Editing a minibinder against an L,D-transpeptidase domain

The binder covers a largely hydrophobic surface between the exposed edges of two strands in its target, an L,D-TPase catalytic domain-containing protein from Rhodobacterales. All structures and binding effects here are predicted by computation, and none is an experimental measurement.

Target sequence: MPCTVGRGGVTAQKREGDGATPAGLHRIAQCWYRPDRLPAPAPWARPIGPGDLWCDDPADPGYNLHRRAPLRASHEALRRPDPLYDVLLVIDWNWPKPLAGRGSAIFLHQWRRPGFATAGCIAVARADLLHLAAHAAPGTRLLVPPAIPRFSHARRGAVVTKV

Starting 65-residue binder: MSNLEKAYKKYLELEKELEKKGIKFPVIIVETPDGEILIFSAENYKDKDKFIKDLKNYILKYLKQ

Backbone model:
């Protein structure tokens, strides 16, 4: 199945704002969906409401955690005007006990269109995402091998061969 | 060893052969609770869907041994 990854490629040394997808063995931790747009893709899926936020402020105690509006710290709203987060899988990168600046908001979501790089998320076709969500459960393992694409800025000295 | 760890080790063996052919790309390997292996690829390959299918079948064949 086709995907896109972060514009920074795959990195073993993820940092907040580097645009890269973190290498390693991860777990799918949560599933969120738009109840106003589709039925729950799985029994464990949580409904996205208007006040559901994800904090990406490394200085905030709720960094890389789900939060409720209002929030003064830097964040993104999970309820988007576009369809990108109609179904959302949370990857357990730097979660649920985050280290400040090690990266946040690593999701698996549908792409706007094929071939468009993300800011660090994994993007796939809607049909493939719905299939994965329906067959996943909390703790489903997801492996991102530490391969460095030739167009990645992280290839020099940033490669960790340990998996 | 889980099916995912076995699949990753087989991918690493195949990666050396792919490098000899000048093929490098990110992949993402997911193991569902029922043991299904899903493979996603970020390579801009002309026939990447066939390649991903062939890689999946190769990995699954080894996991049944």
């Amino acid at each position: 199945m086709p995907c896109t990854v972060g514009r920074g490629g795959v990195t073993a040394q993820k940092r907040e704002g580097d645009g890269a997808t973190p290498a390693g063995l991860h777990r799918i931790a949560q599933c969120w969906y738009r109840p106003d747009r589709l039925p729950a893709p799985a029994p464990w899926a949580r409904p996205i409401g208007p006040g559901d936020l994800w904090c990406d402020d490394p200085a905030d105690p709720g960094y890389n955690l789900h939060r409720r509006a209002p929030l003064r710290a830097s964040h993104e709203a999970l309820r988007r005007p576009d369809p990108l987060y109609d179904v959302l899988l949370v990857i357990d990168w730097n979660w649920p006990k985050p280290l400040a600046g090690r990266g946040s908001a690593i999701f698996l979501h549908q792409w706007r269109r094929p071939g468009f790089a993300t800011a660090g998320c994994i993007a796939v076709a809607r049909a493939d995402l719905l299939h994965l969500a329906a067959h996943a459960a909390p703790g489903t393992r997801l492996l991102v091998p530490p391969a460095i694409p030739r167009f990645s800025h992280a290839r020099r000295g940033a490669v960790v061969t340990k998996v | 060893m889980s099916n995912l760890e076995k699949a990753y080790k087989k991918y690493l063996e195949l990666e050396k052969e792919l490098e000899k052919k000048g093929i490098k790309f990110p992949v993402i390997i997911v193991e569902t609770p029922d043991g299904e292996i899903l493979i996603f690829s970020a390579e801009n390959y002309k026939d990447k869907d066939k390649f991903i299918k062939d890689l999946k079948n190769y990995i699954l064949k080894y996991l049944k041994q």

At the start, the binder's first strand pairs with the target's Arg141 and Leu143, and its second with Met1 and Cys3. Its first helix lies over the target's Leu143 and Pro145. Each round edits the baseline, the best design so far. Edited residues are always the binder's, and the residues they touch are the target's.

Round 1. Tryptophan replaces Ser2, a loop residue hydrogen-bonded to Arg141, and methionine replaces first-strand Val27, which rests on Pro145. Predicted affinity decreases. The variant has no reliable placement on the target. Losing the serine's bond or the strand-favoring valine could be responsible.

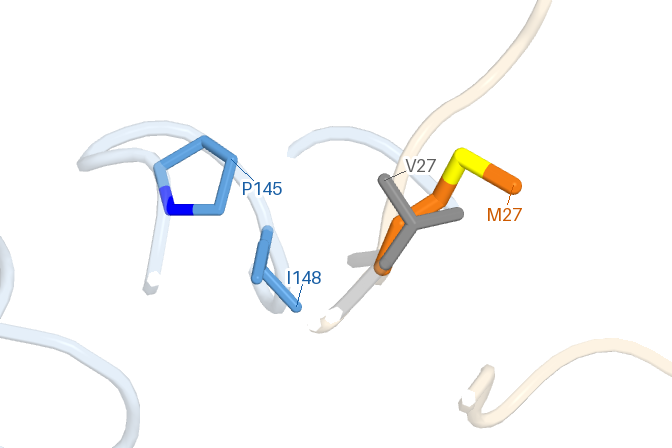
Methionine in place of Val27 near the target's Pro145 and Ile148, with the old side chain gray, the new one orange and target residues blue. Dashes in these pictures mark polar contacts in a single prediction; only those that persist from model to model count as bonds in the text.

Round 2. Arginine goes in place of Ser2, the partner of Arg141, and alanine in place of Ile29, whose backbone pairs with Leu143. The result is a poorer predicted binder, with an uncertain pose. The new arginine may repel Arg141, and alanine supports a strand less well than isoleucine.

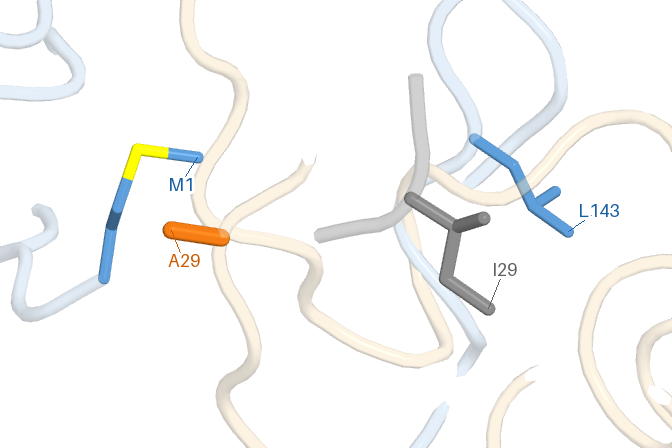
Alanine in place of Ile29, overlaid on the earlier design's pose, with the target's Met1 and Leu143.

Round 3. Glutamate replaces Tyr11, which lies against Pro145 from the first helix, and leucine replaces first-strand Ile28, which contacts Ile122 and Leu142. Predicted affinity falls, and no dependable pose emerges. A charge is probably a poor substitute for a ring against proline, though leucine's different branching may also matter.

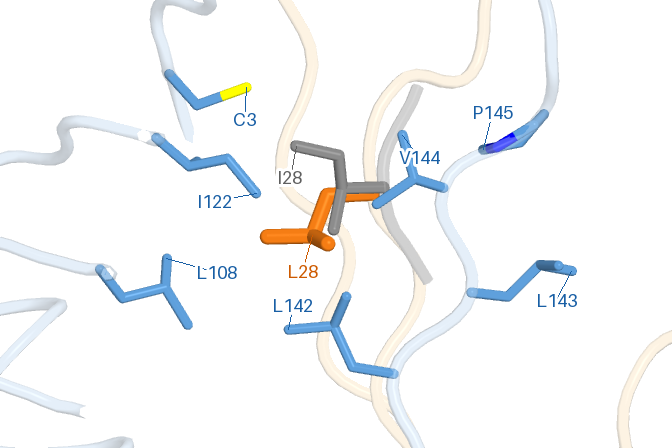
Leucine in place of Ile28 among target residues including Ile122, Leu142 and Val144.

Round 4. The edits are tyrosine in place of Glu31, which has a backbone hydrogen bond and a salt bridge to Arg141, and valine in place of second-helix Ile52, which touches Met1. This is a poorer predicted binder, and its position is unresolved. Tyrosine cannot form the salt bridge and valine has less reach, so either could contribute.

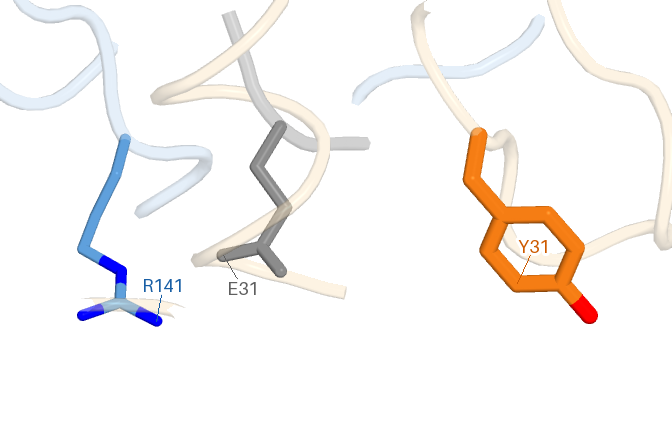
Tyrosine in place of Glu31, overlaid on the earlier design's pose, beside the target's Arg141.

Round 5. In the loops, lysine replaces Asp34, which grazes His135, and methionine replaces Glu43, which has no lasting target contact. Predicted affinity rises sharply, and both edits enter the baseline. Neither new side chain holds the target steadily, and the binder's Ile52 leaves Met1. The contacts do not explain the gain, although removing two negative charges may play a part.

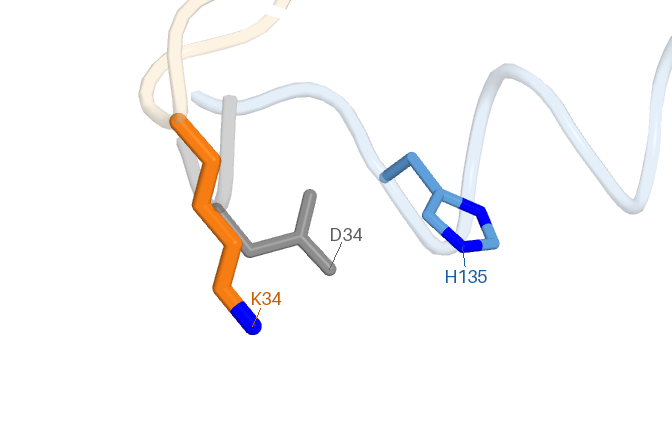
Lysine in place of Asp34 near the target's His135.

Round 6. Phenylalanine goes in place of Ile29, backbone partner of Leu143, and proline in place of second-strand Leu38, which sits against Met1, His131 and Leu132. Predicted affinity falls steeply, and the pose cannot be trusted. Proline lacks an amide hydrogen and may disrupt the strand, but the phenylalanine could share the cost.

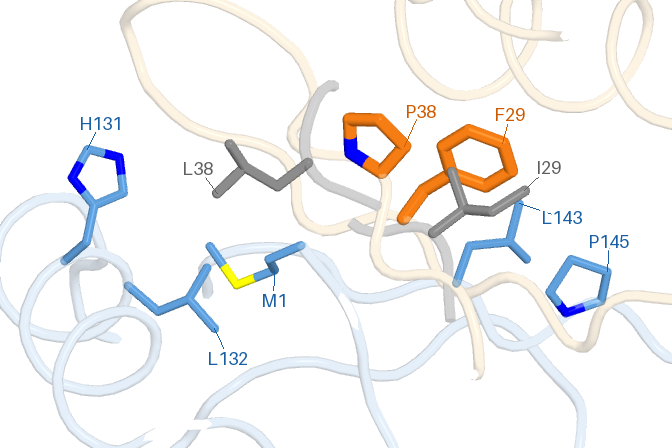
Phenylalanine in place of Ile29 and proline in place of Leu38, with the target's Met1, His131, Leu132, Leu143 and Pro145.

Round 7. Asparagine replaces Lys24, a loop residue with no stable target contact, and isoleucine replaces first-strand Val30, which touches Leu142. The variant is a poorer predicted binder. Asn24 stays free of the target, while Ile30 reaches Leu132 as well as Leu142. The space may suit valine's size better, though the loop edit is not ruled out.

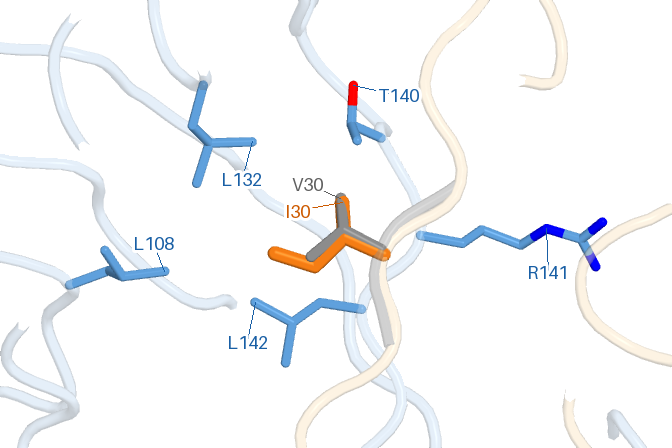
Isoleucine in place of Val30 near target residues including Leu132 and Leu142.

Round 8. Asparagine replaces both Tyr8 and Tyr11 in the first helix. Tyr8 covers Leu143, Pro145, Ala147 and Phe151 and hydrogen-bonds to the Ala147 backbone, while Tyr11 meets Pro145. Predicted affinity decreases greatly, leaving no credible pose. Short polar side chains probably cannot cover this nonpolar patch as the rings do.

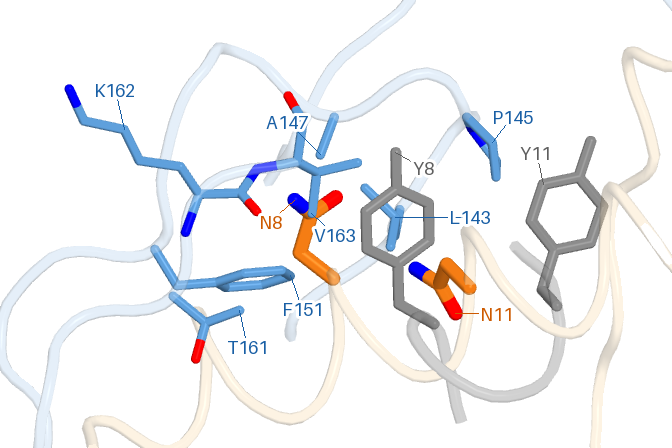
Asparagine in place of Tyr8 and Tyr11, overlaid on the earlier design's pose, near the target's Leu143, Pro145, Ala147 and Phe151.

Round 9. Valine goes in place of first-helix Leu12, which lacks a steady target contact, and methionine in place of Ile28, which lies on Ile122 and Leu142. A much poorer predicted binder results. Met28 keeps those partners and adds Leu108, and the binder shifts, bringing its Tyr11 to Ile148 and its Val30 to Leu132. The site may prefer isoleucine's shape, or Val12 may weaken the helix.

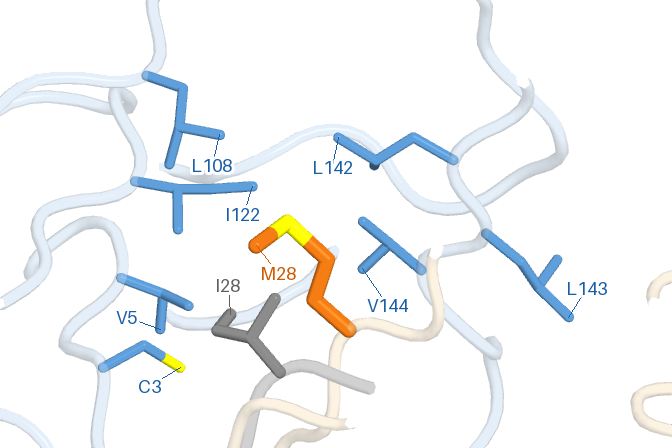
Methionine in place of Ile28 among target residues including Leu108, Ile122 and Leu142.

Round 10. Glutamine replaces first-helix Glu5, which touches Phe151, and isoleucine replaces second-strand Ala42, which touches Cys3. Predicted affinity increases, and both edits are carried forward. Gln5 has no steady contact, while Ile42 spans Cys3 and Val5. The binder's Met43 now meets Pro2 and Trp111 and pairs with the Cys3 backbone, as its Pro26 leaves Val5 and Val10. Isoleucine plausibly extends the strand pairing, although its effect is not isolated.

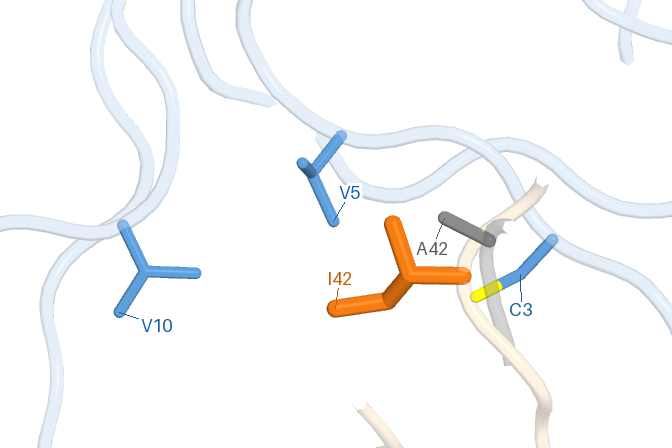
Isoleucine in place of Ala42 near the target's Cys3, Val5 and Val10.

Round 11. The edits are phenylalanine in place of Ile29 and leucine in place of Ile39, whose backbones pair with Leu143 and Met1 respectively. Predicted affinity falls. Both pairings persist and Phe29 leans on Leu143 and Pro145, but the pose moves, separating the binder's Tyr8 from Ala147 and its Met43 from Pro2. The ring may be too bulky here.

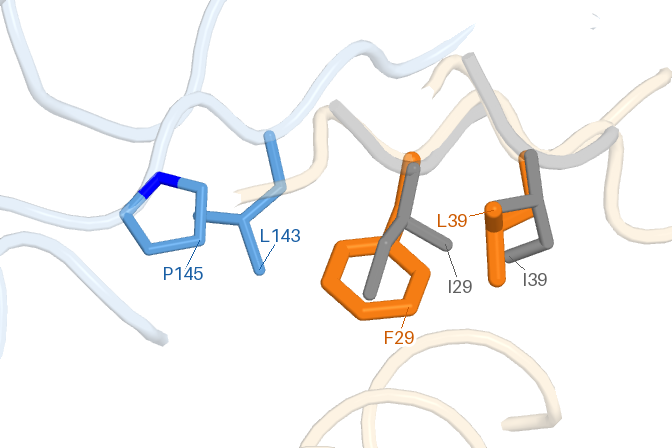
Phenylalanine in place of Ile29 and leucine in place of Ile39, with the target's Leu143 and Pro145.

Round 12. Asparagine replaces Lys24, still without a steady partner, and alanine replaces Val27, which now only brushes Leu143 and Pro145. This is a far poorer predicted binder. The edited positions touch the target much as before, yet the binder moves. Its Tyr8 loses Pro145 and Ala147, its Phe51 reaches Pro145, and its Asn44 meets Thr4 and Val5. Val27 may brace the binder's own fold.

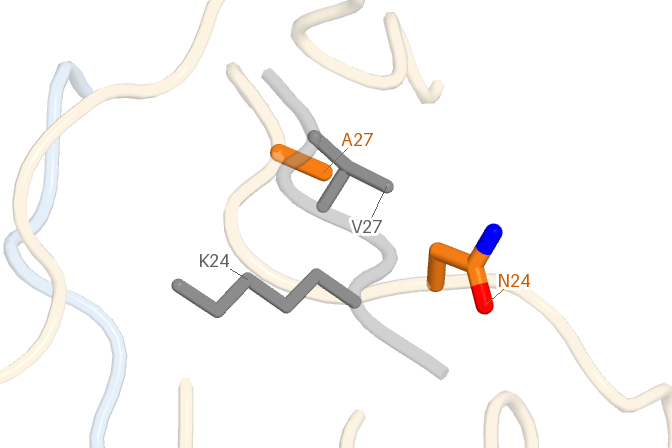
Alanine in place of Val27 and asparagine in place of Lys24, with no target residue near enough to draw.

Round 13. Lysine goes in place of first-helix Leu4, which lies against Arg141 and Leu143, and tyrosine in place of second-strand Glu36, which skims His135. Predicted affinity decreases markedly, and no reliable pose is found. Lysine puts a positive charge beside Arg141 and removes a hydrophobic contact, a plausible cause that cannot be separated from Tyr36.

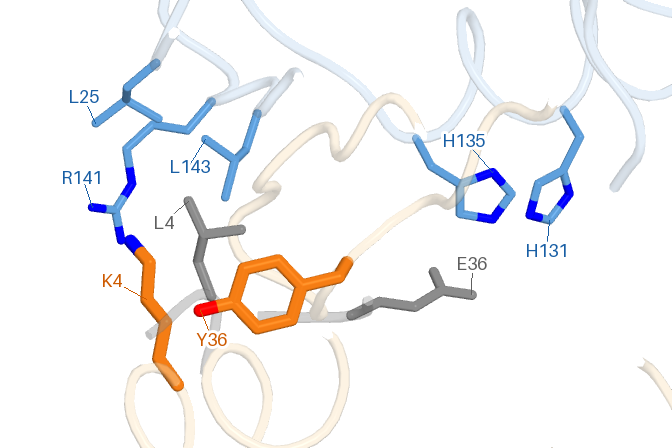
Lysine in place of Leu4 and tyrosine in place of Glu36, overlaid on the earlier design's pose, near the target's His135, Arg141 and Leu143.

Round 14. Phenylalanine replaces Tyr11, on Pro145, and tryptophan replaces Val30, on Leu142. Predicted affinity falls a long way. Phe11 loses steady contact, and Trp30 trades Leu142 for the target's Ile28, Leu108, Leu132, Ala136 and Thr140. In the shifted pose, the binder's Thr32 leaves His135 and its Leu38 leaves Met1. Tryptophan probably needs more room than this site offers.

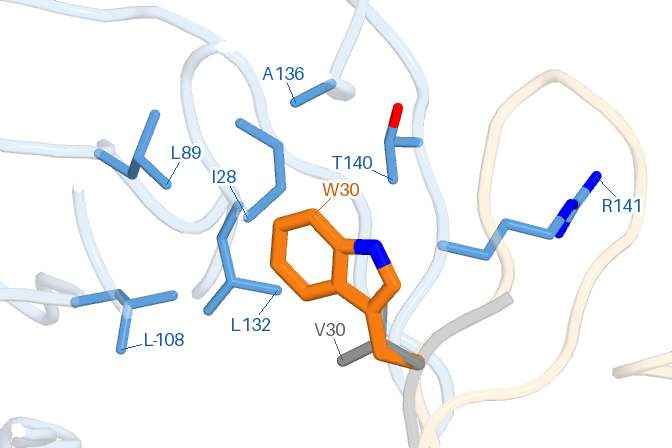
Tryptophan in place of Val30 among target residues including Ile28, Leu108, Leu132, Ala136 and Thr140.

Round 15. Leucine goes in place of Ile39, backbone partner of Met1, and aspartate in place of Tyr45, a loop residue against Gly115. Predicted affinity is essentially unchanged, so the baseline stays. Leu39 keeps the pairing, while Asp45 has no steady contact. Leucine seems tolerated, which points to Phe29 as the likelier cost in round 11.

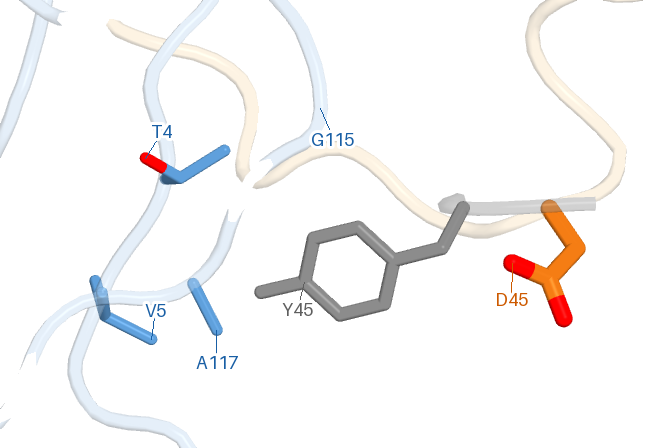
Aspartate in place of Tyr45 near the target's Thr4, Val5, Gly115 and Ala117.

Round 16. Isoleucine replaces Leu4, on Arg141 and Leu143, and asparagine replaces second-helix Lys56, which has no lasting target contact. The variant is a better predicted binder and becomes the baseline. Ile4 keeps both partners, and Asn56 rests on Met1 and hydrogen-bonds to its backbone. The binder's Ile29, Tyr45 and Lys53 add contacts with Leu143, Gly115 and Pro2 respectively, while its Leu38 leaves His131. Securing the target's N-terminus may help, though either edit could contribute.

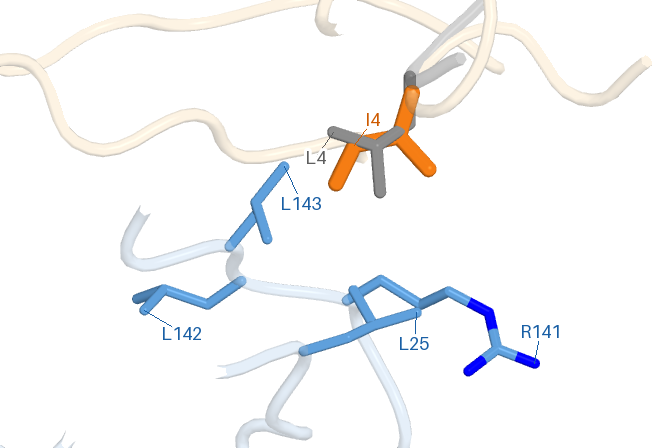
Isoleucine in place of Leu4 near the target's Leu25, Arg141, Leu142 and Leu143.

The best design overall carries Ile4, Gln5, Lys34, Ile42, Met43 and Asn56. It is a far better predicted binder than the start, with a confidently modelled interface.

Final sequence: MSNIQKAYKKYLELEKELEKKGIKFPVIIVETPKGEILIFSIMNYKDKDKFIKDLNNYILKYLKQ

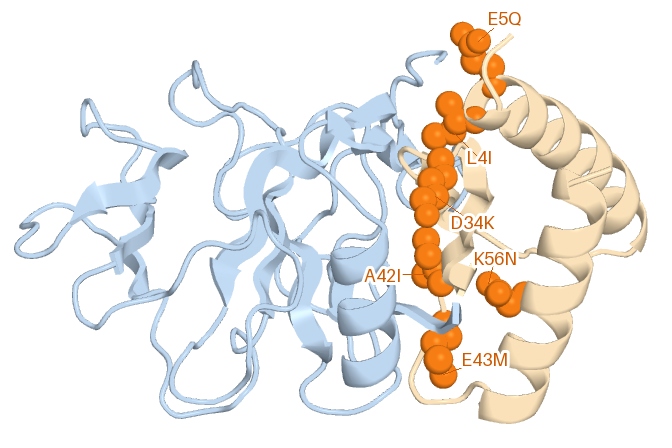
The final complex, with the target pale blue, the binder pale orange and side chains that differ from the start as orange spheres.

The predictions favor a binder that pairs with both target strand edges, through its residues 29 and 31 at Leu143 and Arg141, and 39, 41 and 43 at Met1 and Cys3. Between those edges they favor closely fitted hydrophobic side chains: Ile28 on Ile122 and Leu142, Val30 on Leu142, Phe40 on Val124 and Leu132, and Ile42 on Cys3 and Val5. The first helix does best with an aliphatic residue at 4 and tyrosines at 8 and 11 over the target's Pro145. A neutral polar residue at 56 appears to suit the target's Met1.

Because edits come in pairs, individual preferences remain inferences. The predictions argue against extra bulk at binder positions 29 and 30, alanine at 27 or 29, proline at 38, short polar residues at 8 and 11, and positive charge facing the target's Arg141. Added contacts that displace the binder also accompany lower predicted affinity.